# Side chains at the interface of a kinase minibinder

The target was a phosphatidylinositol kinase from a Planctomycetota bacterium, possibly a single domain of it.

Target sequence: MRRGRVLRRDREAGILEETTMGFRFTYTDDYLRDPTMPAISLTLPKRPGPYLATKLFPCFIALLAEGALAEIQCRTLRLDERDYFGRVLATCGGDVIGSLRVEALP

Starting minibinder: MSERDREILRRAFERHPEEFRRFLERGDVDGFYNLLAPTLGAMFESGEITEEEFLGMAEYDNELPLLVRIFREFAQ

This is the structural model for those sequences.
């Protein structure tokens, strides 16, 4: 199953994973204990234990390119435009705005 | 921002008005944000807002100045 490391302000916030039922996000303990770091989304408050969803969490979908840029990225990288998680893993590791990014894990 | 989203935020702020104010007085904008997220979550879990309304709040993840302005309008 595919996974990514989620970073906020270049700090590891947690792990985002594809599951048989959908998706899972879990904050790291270190991130939860750091009061200076915000939740990665208003919809994902800092708490222990996993968040589970059947669809990719909206805060990650919001990172994706749209329109002509999305078409160029998907053609160039040979990505399925409808595979939003695959696009996140391939394209969201170097975000310069908003400071939320996702690095693919092996 | 829709009128419904403004109302949801107003109700969230009204649940902890002194705590939200204290975070801003200390310049702790991340603490403000980290109180708002679980407050919205609790409103969803209690049935006060729908799942669609709750998940739509992700639109404001990077809109902290707007969220603070909305809070200040309601604190007047």
């Amino acid at each position: 199953m595919r996974r990514g490391r989620v970073l906020r302000r270049d700090r590891e916030a947690g792990i985002l994973e594809e599951t048989t039922m959908g998706f899972r996000f879990t904050y790291t303990d270190d991130y939860l204990r750091d009061p200076t770091m915000p939740a990665i989304s208003l919809t994902l408050p800092k708490r222990p234990g996993p968040y589970l969803a059947t669809k990719l969490f909206p805060c990650f979908i919001a990172l994706l390119a749209e329109g002509a840029l999305a078409e160029i990225q998907c053609r160039t990288l040979r990505l399925d435009e409808r595979d939003y998680f695959g696009r996140v893993l391939a394209t969201c590791g170097g975000d310069v705005i908003g400071s939320l990014r996702v690095e693919a894990l092996p | 921002m829709s009128e419904r989203d403004r109302e949801i935020l107003r109700r969230a702020f009204e649940r902890h008005p002194e705590e939200f104010r204290r975070f801003l007085e200390r310049g702790d904008v991340d603490g403000f944000y980290n109180l708002l997220a679980p407050t919205l979550g609790a409103m969803f879990e209690s049935g006060e807002i729908t799942e669609e309304e709750f998940l739509g709040m992700a639109e404001y993840d990077n809109e902290l100045p707007l969220l603070v302005r909305i809070f200040r309008e309601f604190a007047q």

Every structure here was computed, and every effect reflects a model's assessment of the predicted interface rather than a measurement.

## 1. Gly41 to Ala

Mutating the binder's Gly41 to Ala seemed to enhance predicted affinity over the starting design. Glycine, in helix 3, had made no steady contact with the target, whereas alanine packed against the target's Pro45. The added methyl group probably supplied a little nonpolar contact, and alanine also favors a helix more than glycine does. The mutation was kept, and this design became the reference, the best so far and the basis for the next step.

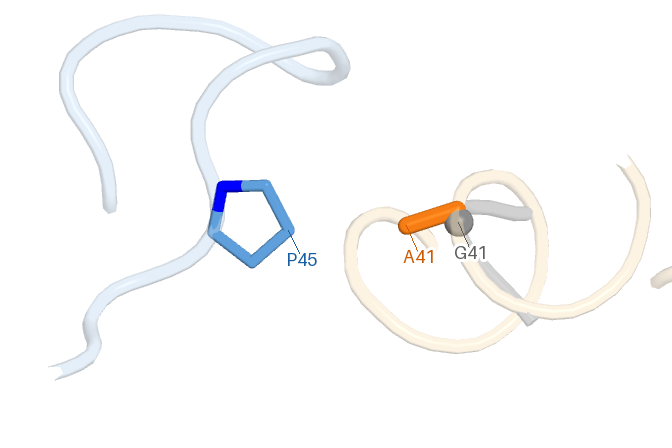
Gly41 to Ala beside the target's Pro45, with the old side chain in gray, the new one in orange and target residues in blue. Dashes in these pictures mark polar contacts in a single prediction; a bond that most other predictions lack is treated as absent in the text.

## 2. Met57 to Tyr

The Met57 to Tyr variant was about equal to the reference in predicted binding. Methionine, in helix 4, had only grazed the target's Leu42 and Thr43. Tyrosine packed against Leu42, and the binder's Leu55 gained contact with Thr43. The extra packing brought no clear benefit, so methionine stayed.

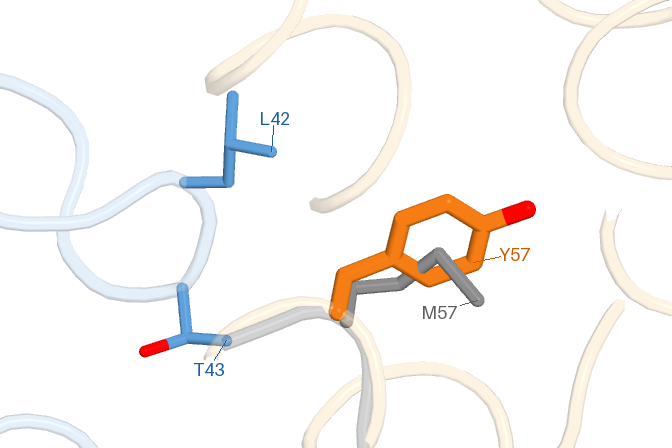
Met57 to Tyr, shown with the target's Leu42 and Thr43.

## 3. Leu67 to Thr

Carrying Leu67 to Thr, the binder was predicted to bind worse than the reference. Leucine, in helix 5, had lightly touched the target's Leu42, and the shorter, more polar threonine made no steady target contact. Leucine may have helped complete a nonpolar surround for Leu42, or supported the binder's own core. It was retained.

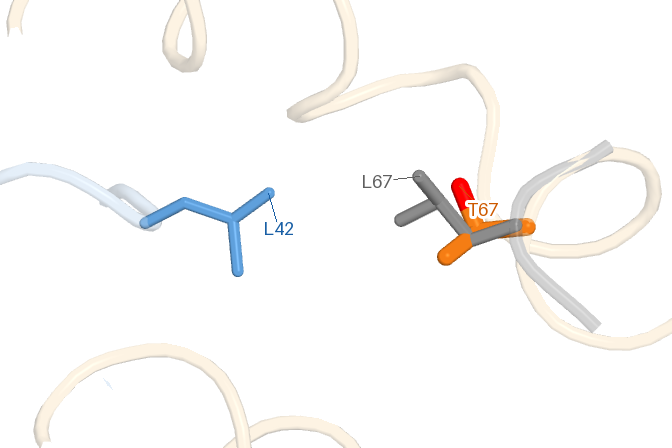
Leu67 to Thr, shown with the target's Leu42.

## 4. Asp61 to Leu

Asp61 to Leu appeared to diminish predicted affinity sharply. From a binder loop, aspartate had packed against the target's Ser41 and hydrogen-bonded both to that serine and to the backbone of Leu42. With leucine, the complex could not be modelled with confidence, so its contacts were unknown. Leucine's side chain cannot form hydrogen bonds, which suggested that a polar anchor had been removed. The mutation was discarded.

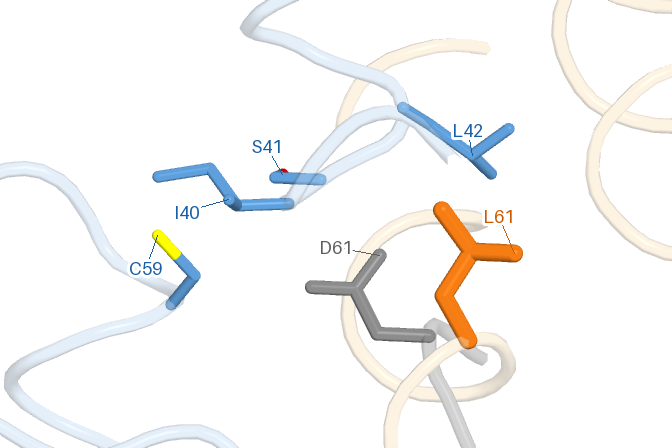
Asp61 to Leu, shown with the target's Ile40, Ser41, Leu42 and Cys59.

## 5. Phe54 to Val

The Phe54 to Val variant was a much weaker binder than the reference in the prediction. The phenylalanine ring, in helix 4, had rested against the target's Thr43, which valine scarcely reached. Valine is also hydrophobic, so the likelier problem was that a short, branched side chain could not fill the space of a flat ring. Phenylalanine stayed.

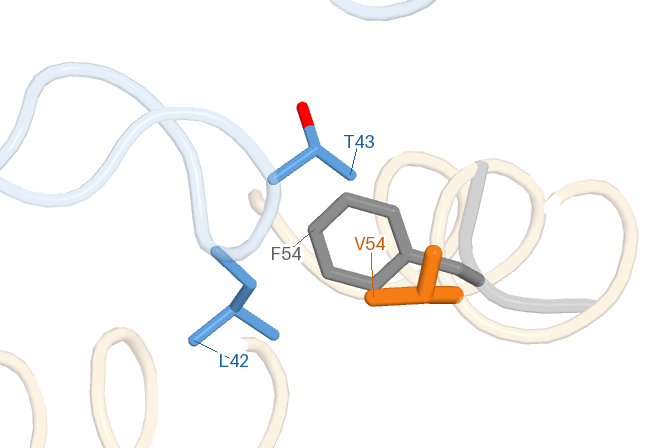
Phe54 to Val, shown with the target's Leu42 and Thr43.

## 6. Asn34 to Lys

With Asn34 mutated to Lys, the binder was expected to bind far worse than the reference. Asparagine, in helix 3, had hydrogen-bonded to the target backbone at Met37 and Ala39 while packing on the target's Pro38. Lysine kept the proline contact but bonded to the backbone of the target's Pro35 instead. The binder's Asp30 also lost its packing on that same Pro38, and its Tyr33 lost packing on the target's Ser41.

An amide can both donate and accept hydrogen bonds, and it probably matched this loop in a way that a long, donor-only side chain could not. Asparagine was retained.

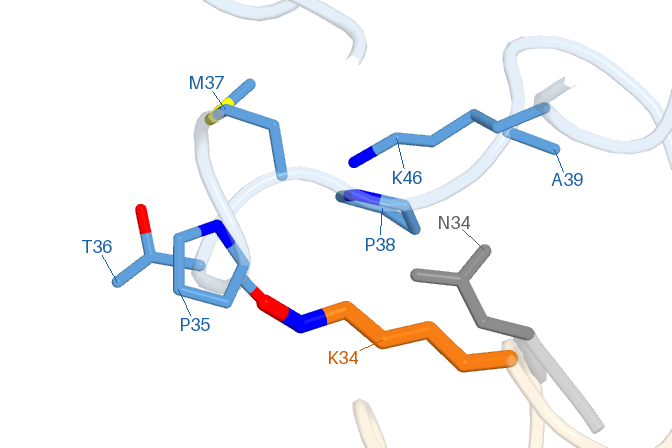
Asn34 to Lys, shown with the target's Pro35 through Ala39 and Lys46.

## 7. Leu36 to Met

Leu36 to Met seemed to lower predicted affinity. Both side chains packed against the target's Leu42 from helix 3, so the contacts did not explain the decline. Leucine's compact, branched shape may have fitted better than the longer, more flexible methionine. The reference was unchanged.

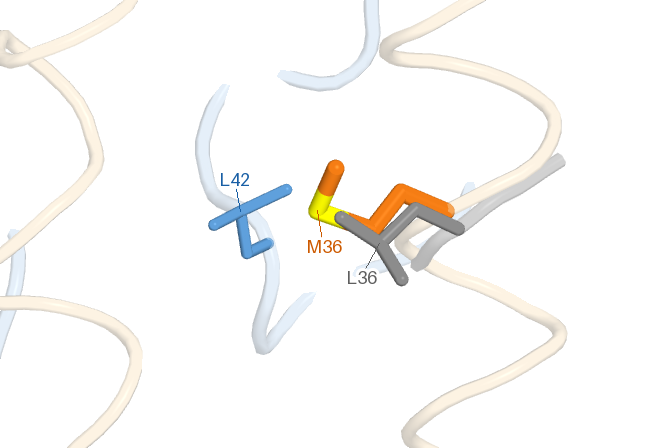
Leu36 to Met, shown with the target's Leu42.

## 8. Ala58 to Asp

The Ala58 to Asp variant was modelled as a far weaker binder than the reference. Like alanine, aspartate packed from helix 4 against Pro58, in a target helix. Elsewhere, however, the binder's Tyr33 lost its packing against the target's Pro38, Ala39 and Ser41. A larger, charged group pressed against a nonpolar proline ring may have been costly to bury and shifted the binder's seating. Alanine stayed.

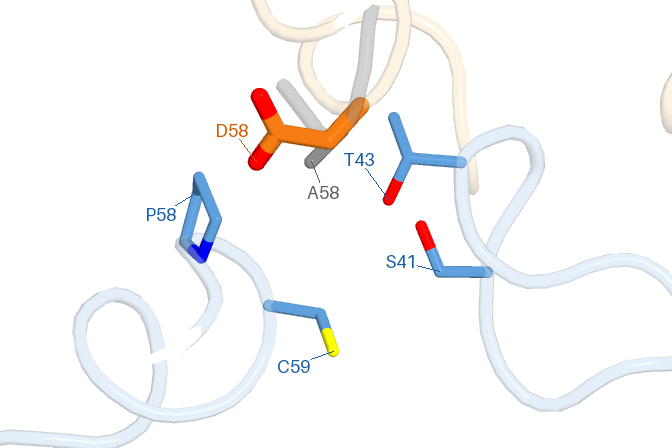
Ala58 to Asp, shown with the target's Ser41, Thr43, Pro58 and Cys59.

## 9. Asn34 to Thr

Carrying Asn34 to Thr, the binder fell far below the reference in predicted binding. Threonine made neither of asparagine's backbone hydrogen bonds, to the target's Met37 and Ala39, and only brushed the target's Pro38. As with lysine, the binder's Asp30 and Tyr33 lost packing on the target's Pro38 and Ser41, respectively. With both a longer and a shorter polar residue faring badly, the reach and geometry of the amide looked important. The mutation was dropped.

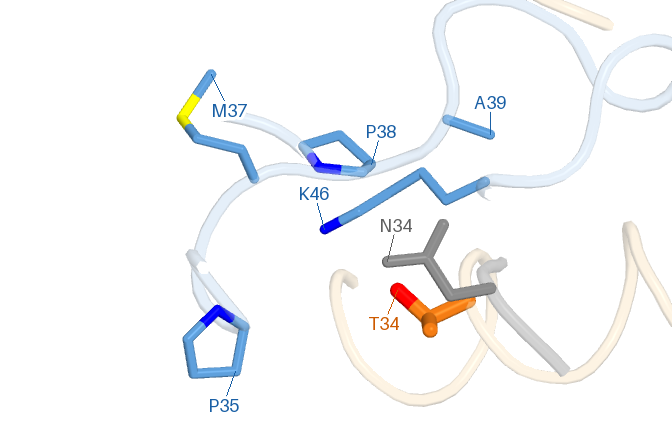
Asn34 to Thr, shown with the target's Pro35, Met37, Pro38, Ala39 and Lys46.

## 10. Ala41 to Gln

Ala41 to Gln appeared to reduce predicted affinity. Glutamine packed against the target's Pro45 just as alanine had, so no lost contact accounted for the result. Taken with step 1, it suggested that a methyl group was enough here, and that a long polar side chain added cost without finding a hydrogen-bond partner. Alanine was carried forward.

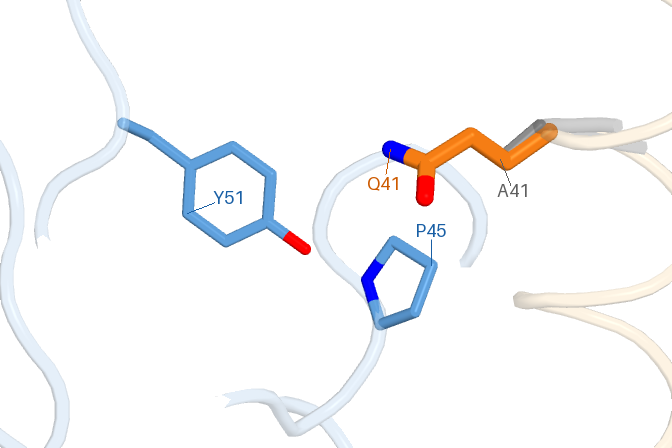
Ala41 to Gln, shown with the target's Pro45 and Tyr51.

## 11. Phe54 to Ala

The Phe54 to Ala variant was predicted to be a much weaker binder than the reference. Alanine hardly touched the target's Thr43, where the ring had packed, and the binder's Tyr33 lost its packing on the target's Pro38. As with valine, a small side chain probably left a gap, with effects that spread along the interface. Phenylalanine was again retained.

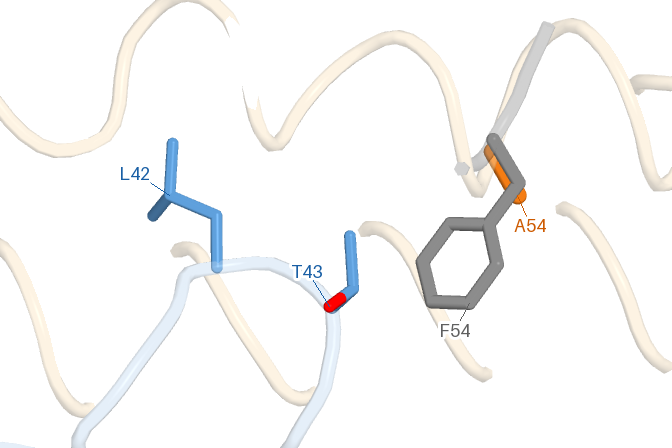
Phe54 to Ala, shown with the target's Leu42 and Thr43.

## 12. Leu40 to Tyr

With Leu40 mutated to Tyr, the binder was computed to bind far worse than the reference. Both the old and new side chains, in helix 3, made only slight contact with the target's Leu42, although the binder's Asp30 lost its packing on the target's Pro38. These small differences hardly explained so large a drop. The bulky ring may have crowded the binder's own helices. Leucine stayed.

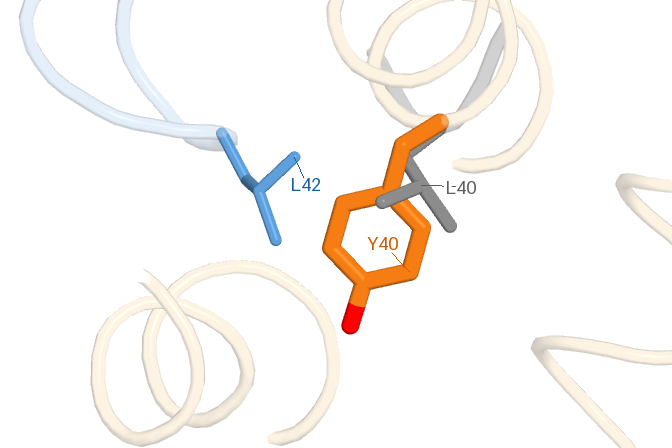
Leu40 to Tyr, shown with the target's Leu42.

## 13. Leu36 to Phe

Leu36 to Phe seemed to diminish predicted affinity greatly. Phenylalanine still packed on the target's Leu42, so again the contacts offered no explanation. Leucine, methionine and phenylalanine are all hydrophobic, yet binding was predicted to fall in that order. This pointed to a snug site that tolerated a rigid ring even less than a flexible chain. The mutation was not kept.

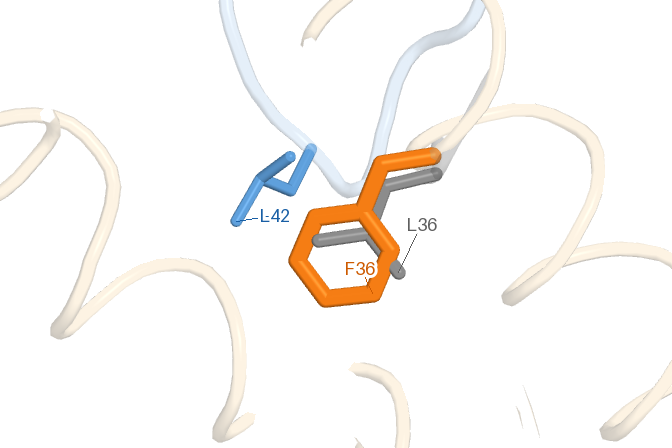
Leu36 to Phe, shown with the target's Leu42.

## 14. Leu67 to Lys

The Leu67 to Lys variant was expected to be a far weaker binder than the reference. Lysine packed against the target's Leu42, which leucine had only skimmed, and the binder's Ala58 gained contact with the target's Cys59. The added contact was evidently not enough, perhaps because it brought a charge into nonpolar surroundings. Together with threonine in step 3, this suggested a preference for a hydrophobic residue. Leucine remained.

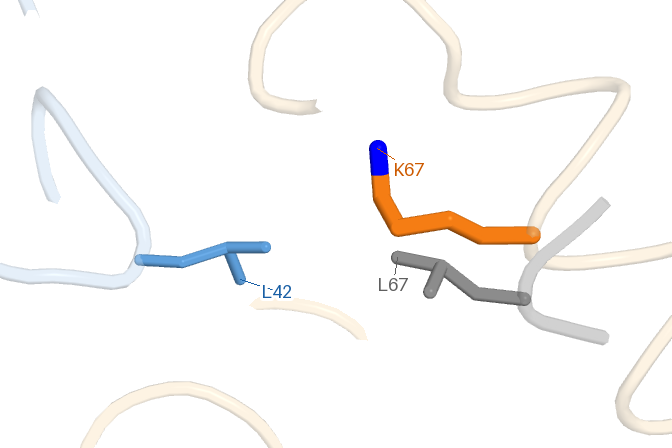
Leu67 to Lys, shown with the target's Leu42.

## 15. Tyr33 to Phe

Carrying Tyr33 to Phe, the binder was predicted to bind better than the reference. Tyrosine, in helix 3, had packed on the target's Pro38, Ala39, Ser41 and Leu42 and hydrogen-bonded to the Leu42 backbone. Phenylalanine gave up that bond and the proline contact but kept the other packing. Meanwhile, the binder's Met57 settled against the target's Leu42, and its Asn62 formed a hydrogen bond to the target's Ser99.

A buried hydroxyl must repay the cost of leaving water, and this one may not have done so. Removing it may also have let the surfaces fit more closely. This design, with both Phe33 and Ala41, became the reference.

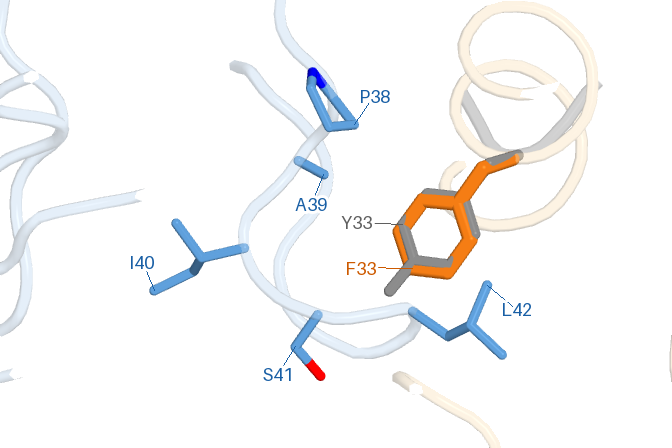
Tyr33 to Phe, shown with the target's Pro38 through Leu42.

## 16. Phe54 to His

Phe54 to His appeared to leave predicted affinity about intact. Phenylalanine had packed on the target's Thr43, while histidine only grazed Leu42 and Thr43. The new contacts made by the binder's Met57 and Asn62 also disappeared.

Valine and alanine had likewise made little contact with Thr43 but fared much worse, so that contact alone could not explain the series. A flat ring may have been what mattered, although histidine was tested on a different reference. With no clear gain, phenylalanine stayed.

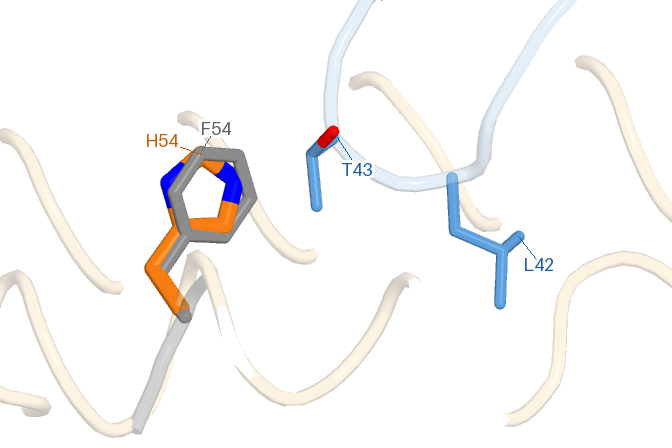
Phe54 to His, shown with the target's Leu42 and Thr43.

## 17. Glu3 to Arg

The Glu3 to Arg variant was essentially no different from the reference in predicted binding. Neither residue, in helix 1, made steady contact with the target, which probably explained why reversing the charge mattered so little. The hydrogen bond from the binder's Asn62 to the target's Ser99 was again lost without evident cost, suggesting that it was dispensable. Glutamate was kept.

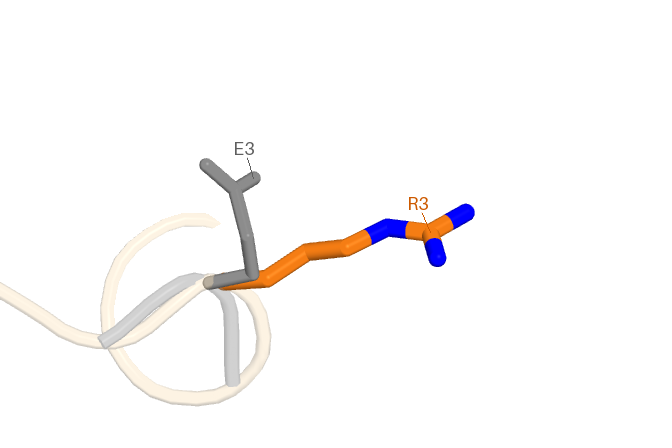
Glu3 to Arg, with no target residue close enough to be drawn.

## The best design and what the target favored

The best design was the reference from step 15, carrying Gly41 to Ala and Tyr33 to Phe. It was predicted to bind far better than the starting design, and its interface was modelled with confidence.

Final minibinder: MSERDREILRRAFERHPEEFRRFLERGDVDGFFNLLAPTLAAMFESGEITEEEFLGMAEYDNELPLLVRIFREFAQ

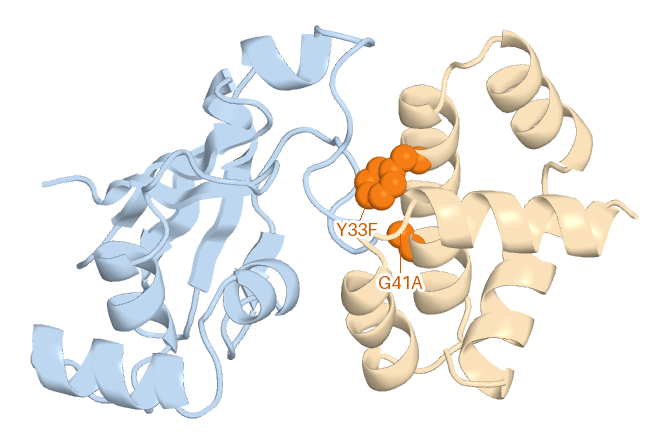
The final complex, with the target in pale blue, the binder in pale orange and the side chains that differ from the start as orange spheres.

The predictions favored a binder that gripped the target loop from Met37 to Pro45 with well-placed polar groups and closely fitted nonpolar ones. The binder's Asn34 bonded to the backbone of the target's Met37 and Ala39, and its Asp61 to Ser41 and the Leu42 backbone. Every replacement tried for either was very costly. A salt bridge from the binder's Asp30 to the target's Arg9 was also present, but was never tested directly.

The target's Leu42 was the hydrophobic center, surrounded by the binder's Phe33, Leu36, Ala37, Leu40 and Met57. On the binder, the predictions favored phenylalanine over tyrosine at 33, leucine at 36, 40 and 67, and a ring at 54, near the target's Thr43. Alanine was preferred at 41, near the target's Pro45, and at 58, against the target's Pro58.

They disfavored aromatic bulk at binder positions 36 and 40, small residues at 54, polar or charged side chains at 41, 58 and 67, and any loss of the hydrogen bonds from Asn34 and Asp61. Fitting shape and chemistry counted for more than simply adding contacts.